Client: What surface does the binder cover on my target, primosomal replication protein N from a Betaproteobacteria bacterium?

Target: MGPESNSVSLQAVLLSMQSLRYTPGGVAMIDAVLSHRSTQREGGHPRQVELDMSARFADRAAEQLSRTPLGSVLRVQGFLAPRRRGSKSVLLHVTEFQQDPTPASLSGSV

Starting binder: GRSEEEEMEMVYDYIEEFREELEASEDPERFLRRSRRSSANFAAQLKNPEGRRLFLEEYEEVIEEFFRERRRQ

A model of the two together, with the target as the first chain:
Amino acid sequence: MGPESNSVSLQAVLLSMQSLRYTPGGVAMIDAVLSHRSTQREGGHPRQVELDMSARFADRAAEQLSRTPLGSVLRVQGFLAPRRRGSKSVLLHVTEFQQDPTPASLSGSV
Amino acid sequence: GRSEEEEMEMVYDYIEEFREELEASEDPERFLRRSRRSSANFAAQLKNPEGRRLFLEEYEEVIEEFFRERRRQ
């Protein structure tokens, strides 16, 4: 059986997050919304992309996220899965992420 | 408060996590014993009767289906 690739990298703003919760087995979880805006190339043409992605952070990633300010720019890595078996809704399961530096324009604006 | 719809989504998520953890467990009966209190506490936090009823029905169904499938093997 050959491996099936399922790997996503995304740069996005942490728009919102739910409270830290625990699964029946005691695994920490946070559900969050990541806001992504970019220009991609498709068939030789620019394509504007605006995407609010539902994401799930587990275990160490959830604990790290709980300390991350809303509005932070994150680079996330993970995989896609249905929210639940048979669901048409898709979640990004984040396995690791890094926080980008805060843009200087946000620190000084009044 | 959480709306009935929010609690129903919480229930569905919790049940899916329960199913996944049960299926992944090396000792399912031990997992069920050790997780029983936390699952009961989760259900007790639900304010809507429909969410509570859904939880109880799905919780039992997951367990029944799990052991039914093991008999086929």

Consultant: It covers a protruding turn and an arginine-rich patch. The target's P24 and G25 form the turn, flanked by strands carrying R21, T23 and M29. Nearby are R56 and a loop bearing R83, R84 and R85. The binder's first helix lays acidic residues along these arginines, while its second meets the turn. All structures and binding effects here come from calculation, not experiment.

Client: What does the first trial, F31L in the binder's second helix, do?

Consultant: Computed binding is essentially unchanged. The phenylalanine only grazes the target's P24 and G25, and leucine does likewise, so we keep the starting design.

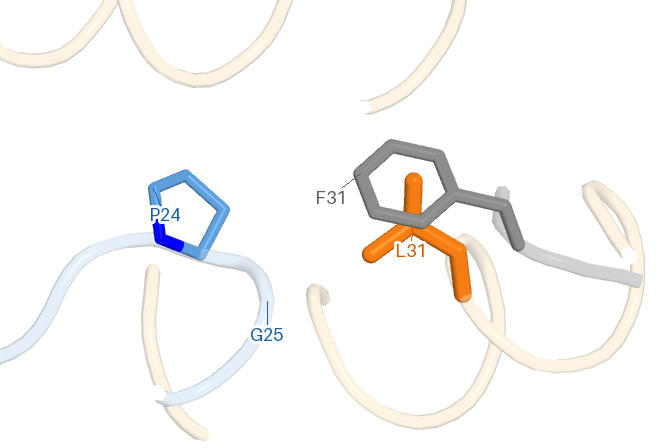
F31L beside the target's P24 and G25, with the old side chain gray, the new one orange and target residues blue. In every panel, a dashed line is a polar contact in that particular model; a bond that most other predictions lack is treated as absent in the text.

Client: And E17P+F18I, in the first helix?

Consultant: The calculation strongly disfavors the pair and cannot place the binder reliably. Originally, the binder's E17 forms a salt bridge with the target's R21 and rests against T23, while F18 lies against P24. Proline removes the charge and tends to break helices, making it a likely culprit, but neither mutation is isolated.

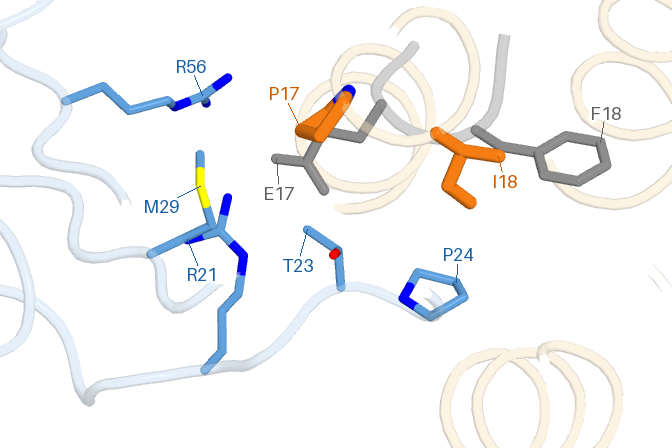
E17P+F18I with the target's R21, T23, P24, M29 and R56.

Client: What about E23W?

Consultant: It scores level with the start and is not kept. The binder's E23 gives up its salt bridge to the target's R85, and tryptophan finds no lasting partner. That bridge appears dispensable.

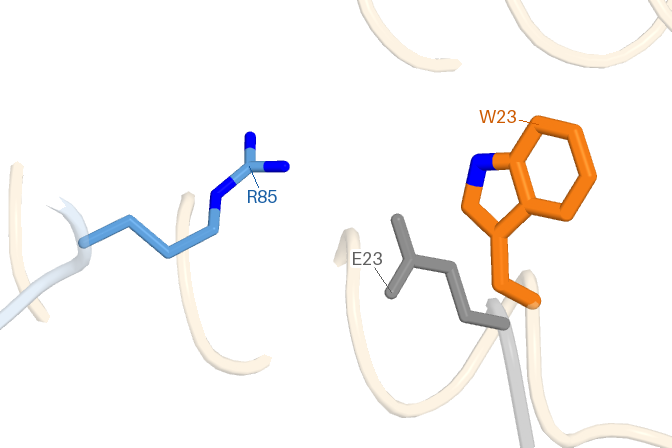
E23W near the target's R85.

Client: How does D13A fare?

Consultant: The calculation has no real preference, so aspartate stays. The binder's D13 bridges to the target's R56, R83 and R84, whereas alanine just brushes R21 and R56. The binder's E16 also loses its hydrogen bond to the R85 backbone. However, D13 sits near the target's negatively charged D31, so relief from repulsion may offset the lost attraction.

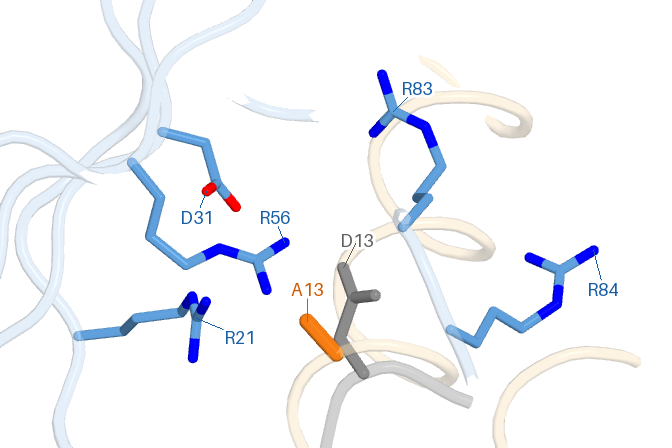
D13A among the target's R21, D31, R56, R83 and R84.

Client: Next is Y14N.

Consultant: Computed binding holds about steady, and the start remains our reference. Asparagine rests against the target's P24 as tyrosine does, suggesting that a ring is optional here. The binder's E23 bridge to R85 and its S38 hydrogen bond to the P24 backbone both disappear without evident cost.

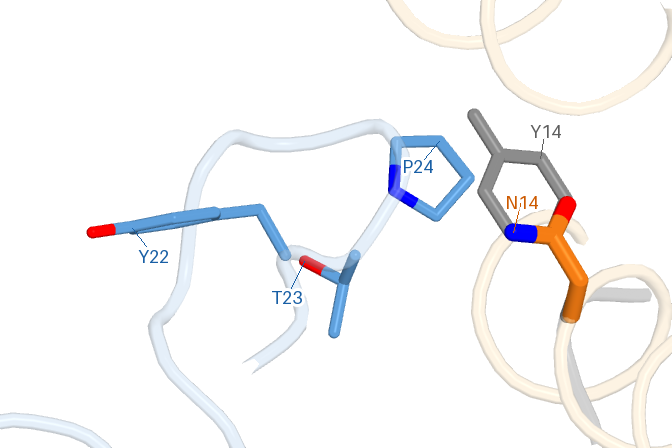
Y14N beside the target's Y22, T23 and P24.

Client: What happens with F31H?

Consultant: It is neither favored nor disfavored, and is set aside. Histidine keeps only a faint contact with the target's G25, and the binder's S38 again loses its bond to P24. In this design, position 31 seems too loosely engaged for its chemistry to matter much.

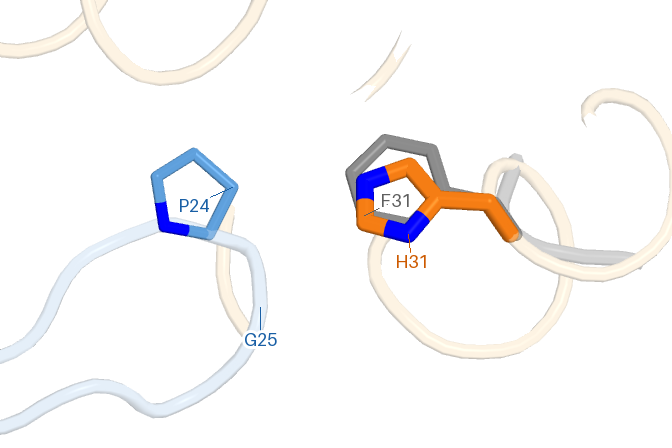
F31H next to the target's P24 and G25.

Client: And D13E+E23G together?

Consultant: They score below the start. The longer E13 still pairs with the target's R56 and R83 and leans against R83, but loses R84 while staying near D31. Glycine at binder position 23 drops the R85 bridge, and the binder's S38 shifts its backbone partner from P24 to T23. Either a poorer fit of the acid or a helix loosened by glycine could be responsible.

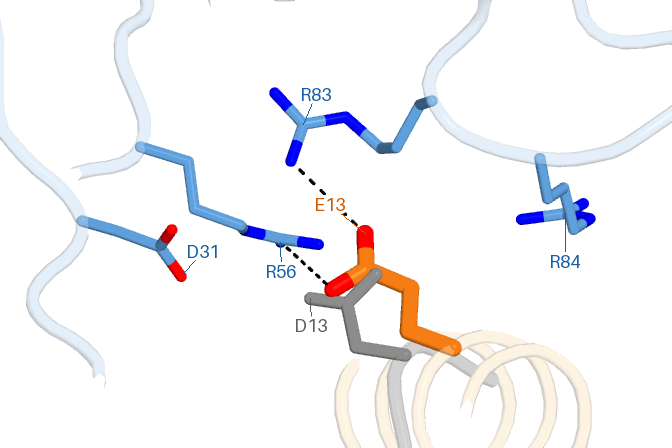
D13E with the target's D31, R56, R83 and R84.

Client: How about E17D+F18S?

Consultant: Computed binding goes down. D17 preserves the contacts with the target's R21 and T23, but S18 hardly reaches P24. The binder's F31 settles against G25, while its E16 and S38 lose their hydrogen bonds to the target's backbone. Both new residues favor helices less than the old ones, which may contribute, though their effects cannot be separated.

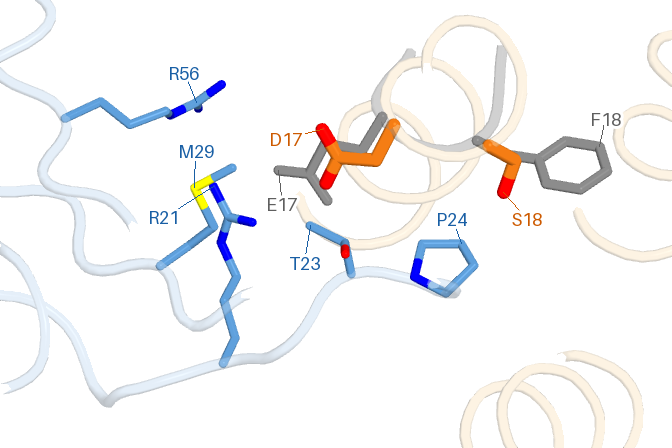
E17D+F18S facing the target's R21, T23, P24, M29 and R56.

Client: What does F18G do?

Consultant: Computed binding goes up, making this the best design so far. Glycine has little contact with the target's P24, and the binder's S38 loses its bond there, but F31 now lies properly against both P24 and G25. Removing one ring plausibly lets the turn nestle against the other, outweighing glycine's usual cost in a helix. The earlier substitutions at 18 each came with a mutation at 17, so they do not test this idea cleanly.

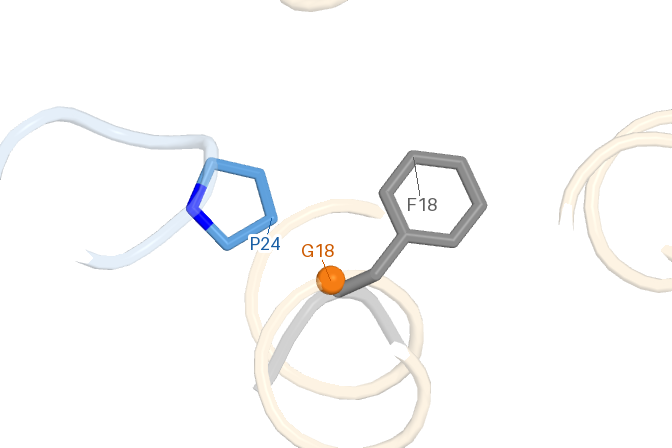
F18G beside the target's P24.

Client: With G18 carried forward, what about E17R?

Consultant: It scores far below the best design so far. In that design, the binder's E17 bridges to the target's R21 and R56. Arginine keeps only the T23 contact, and the binder's D13 also loses R83 and R84. A positive charge among these arginines probably repels them and disturbs the neighboring pairs.

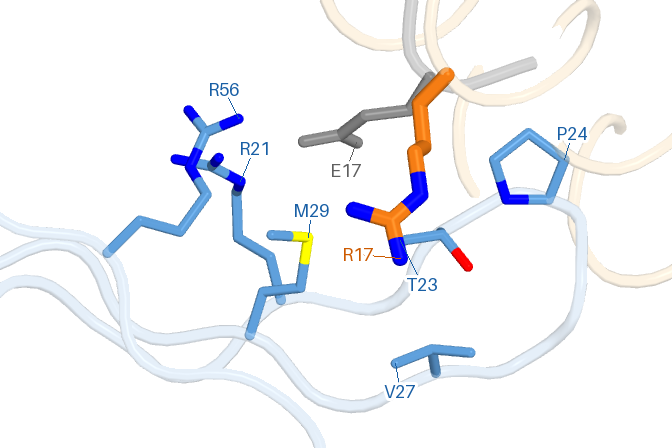
E17R amid the target's R21, T23, P24, V27, M29 and R56.

Client: And the binder's E21D?

Consultant: Computed binding falls sharply, and no dependable arrangement of the complex emerges. The binder's E21 hydrogen-bonds to the target's T23 and to the backbone of G25. Aspartate has the same charge but is one carbon shorter, so these bonds likely depend on reach.

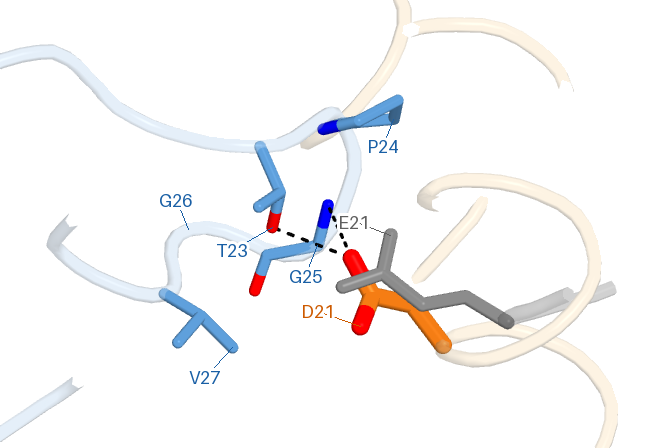
E21D at the target's T23, P24, G25, G26 and V27.

Client: What comes of E17F+S38I?

Consultant: The calculation favors the pair, which joins G18 in the best design so far. F17 trades the salt bridges for close contact with the target's T23, M29 and R56; an aromatic ring suits methionine and can lie along an arginine. In the second helix, I38 sits against P24, which serine only skimmed. The binder's E16 also gains a bridge to R85. Better nonpolar coverage may explain the gain, but neither mutation can be credited alone.

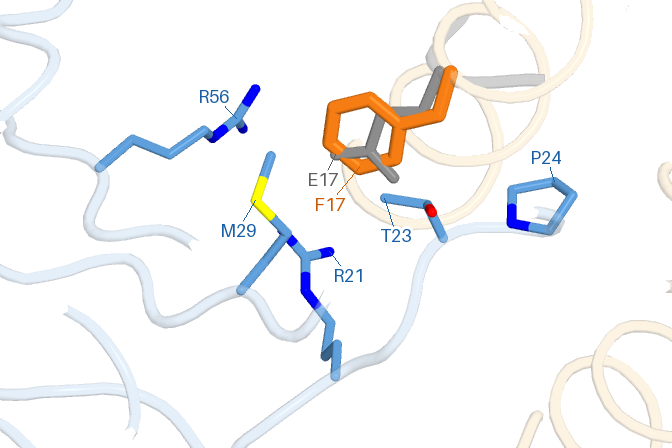
E17F with the target's R21, T23, P24, M29 and R56.

Client: On that background, how does D13E+E23L do?

Consultant: It is disfavored by the calculation. Here the binder's D13 bridges to the target's R21, R56, R83 and R84; glutamate keeps R21 and R56, loses the loop arginines and remains near D31. The binder's E9 also loses R83, and E16 loses R84 and R85. Binder position 23 has no stable contact before or after, so suspicion falls on D13E, although it never appears alone.

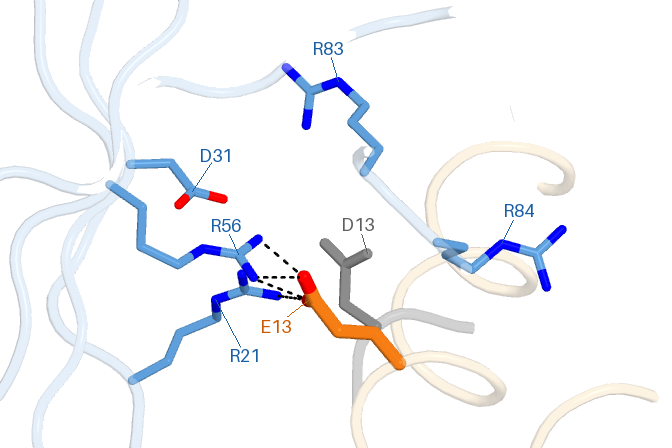
D13E among the target's R21, D31, R56, R83 and R84.

Client: What about E21Y in the binder?

Consultant: Computed binding drops steeply, leaving the binder's placement uncertain. The carboxylate that bonds to the target's T23 and G25 is gone, and tyrosine's bulky ring presumably cannot present its hydroxyl in the same way.

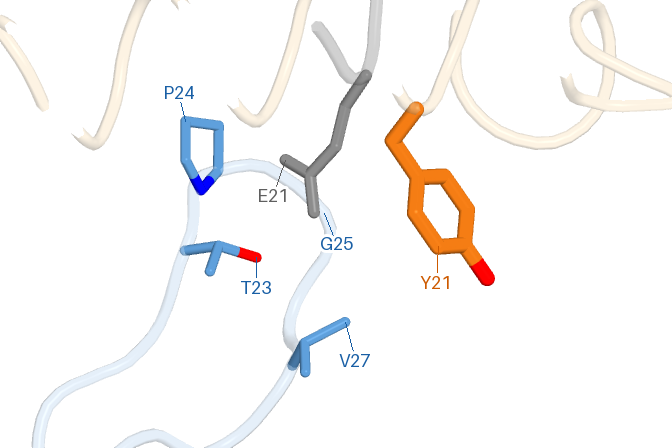
E21Y laid onto the earlier design's pose, with the target's T23, P24, G25 and V27.

Client: And Y14W?

Consultant: Tryptophan scores below tyrosine. Both lie against the target's T23 and P24, so the contacts do not explain the difference. Since the smaller asparagine was tolerated in the starting design, extra bulk may be unwelcome.

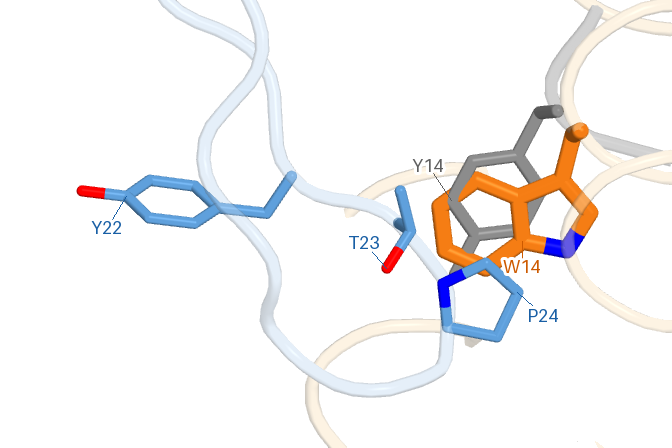
Y14W against the target's Y22, T23 and P24.

Client: How does Y14R+E21K come out?

Consultant: The pair is heavily disfavored by the calculation, with no trustworthy bound structure. It replaces both the ring lying on the target's T23 and P24 and the acid that bonds to the turn. Lysine cannot accept those hydrogen bonds, and both mutations bring positive charge toward an already positive surface. Either could contribute.

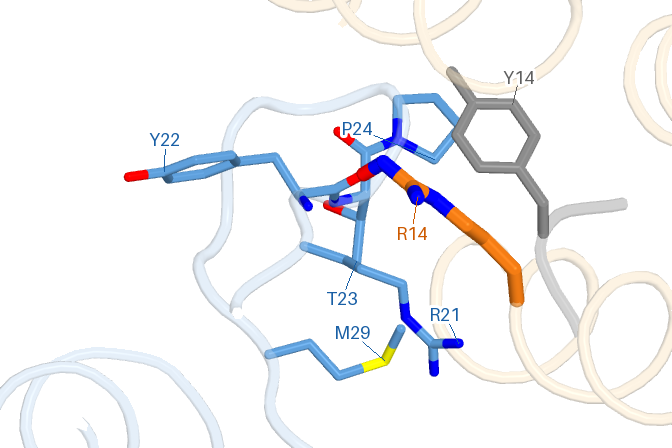
Y14R near the target's R21, Y22, T23, P24 and M29.

Client: What of E16Y+E21F?

Consultant: It scores well below the best design so far, by a large margin, and the docking is unresolved. The binder's E16 normally rests against the target's R84 and bridges to R85, but tyrosine lacks the charge for that bridge. Phenylalanine cannot make E21's hydrogen bonds. Given the single mutations at 21, that loss might suffice, leaving E16Y's effect unknown.

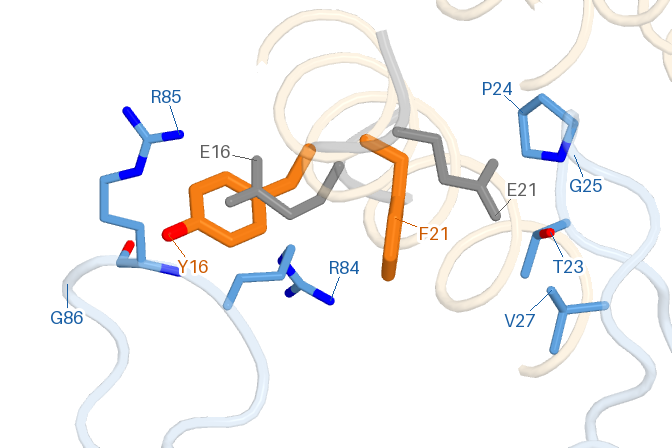
E16Y+E21F laid onto the earlier design's pose, with the target's T23, P24, G25, V27, R84, R85 and G86.

Client: And E16K+E21M?

Consultant: Computed binding goes down greatly, again without a reliable placement. Lysine puts a positive charge where the binder's E16 paired with the target's R85. Methionine resembles glutamate in length but lacks its carboxylate, suggesting that reach alone is insufficient at binder position 21, though the lysine clouds that reading.

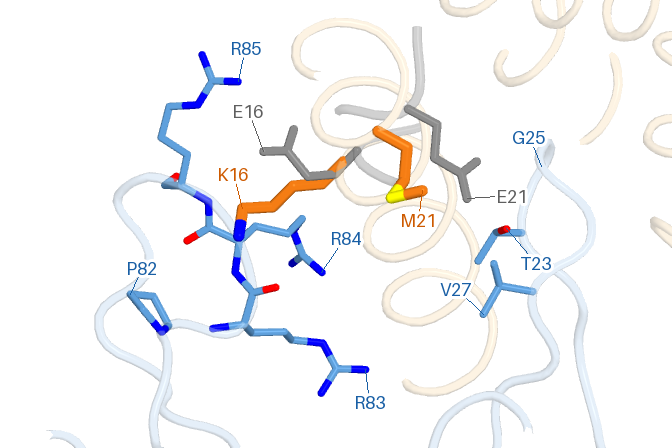
E16K+E21M laid onto the earlier design's pose, with the target's T23, G25, V27, P82, R83, R84 and R85.

Client: Which design comes out best overall?

Consultant: The one carrying E17F+F18G+S38I. Its computed binding is above the start's, and its interface is predicted with confidence.

Final binder: GRSEEEEMEMVYDYIEFGREELEASEDPERFLRRSRRISANFAAQLKNPEGRRLFLEEYEEVIEEFFRERRRQ

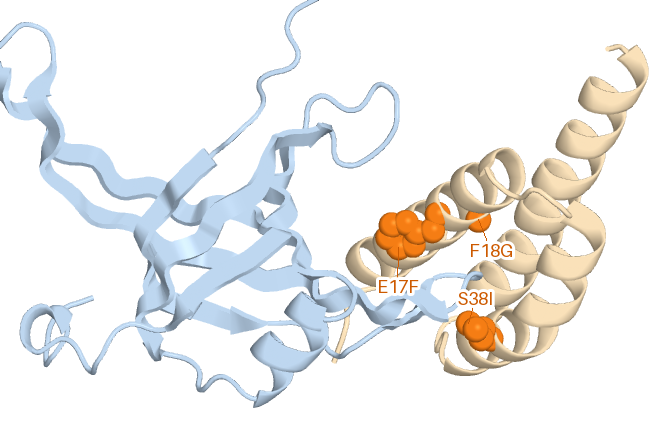
The final complex, with the target pale blue, the binder pale orange and the side chains that differ from the start as orange spheres.

Client: So what does this target want from a binder?

Consultant: Above all, the predictions favor glutamate at binder position 21, hydrogen-bonded to the target's T23 and G25 backbone. Every variant replacing it, even with aspartate, fares far worse.

Around the target's turn, they favor a close, largely nonpolar fit: glycine at binder position 18 to leave room, Y14, F31 and I38 against P24, and F17 over T23, M29 and R56. The support for F17 and I38 applies to them as a pair.

Facing the target's arginines, the favored design keeps the acids E9, D13 and E16, with M10 against R21 and Y12 against R84. Not every salt bridge matters, since D13A and E23W change little in the starting design. The predictions argue against arginine at binder position 17 and tryptophan at 14 and, less directly, against proline at 17, glutamate at 13 and further positive charge toward this surface.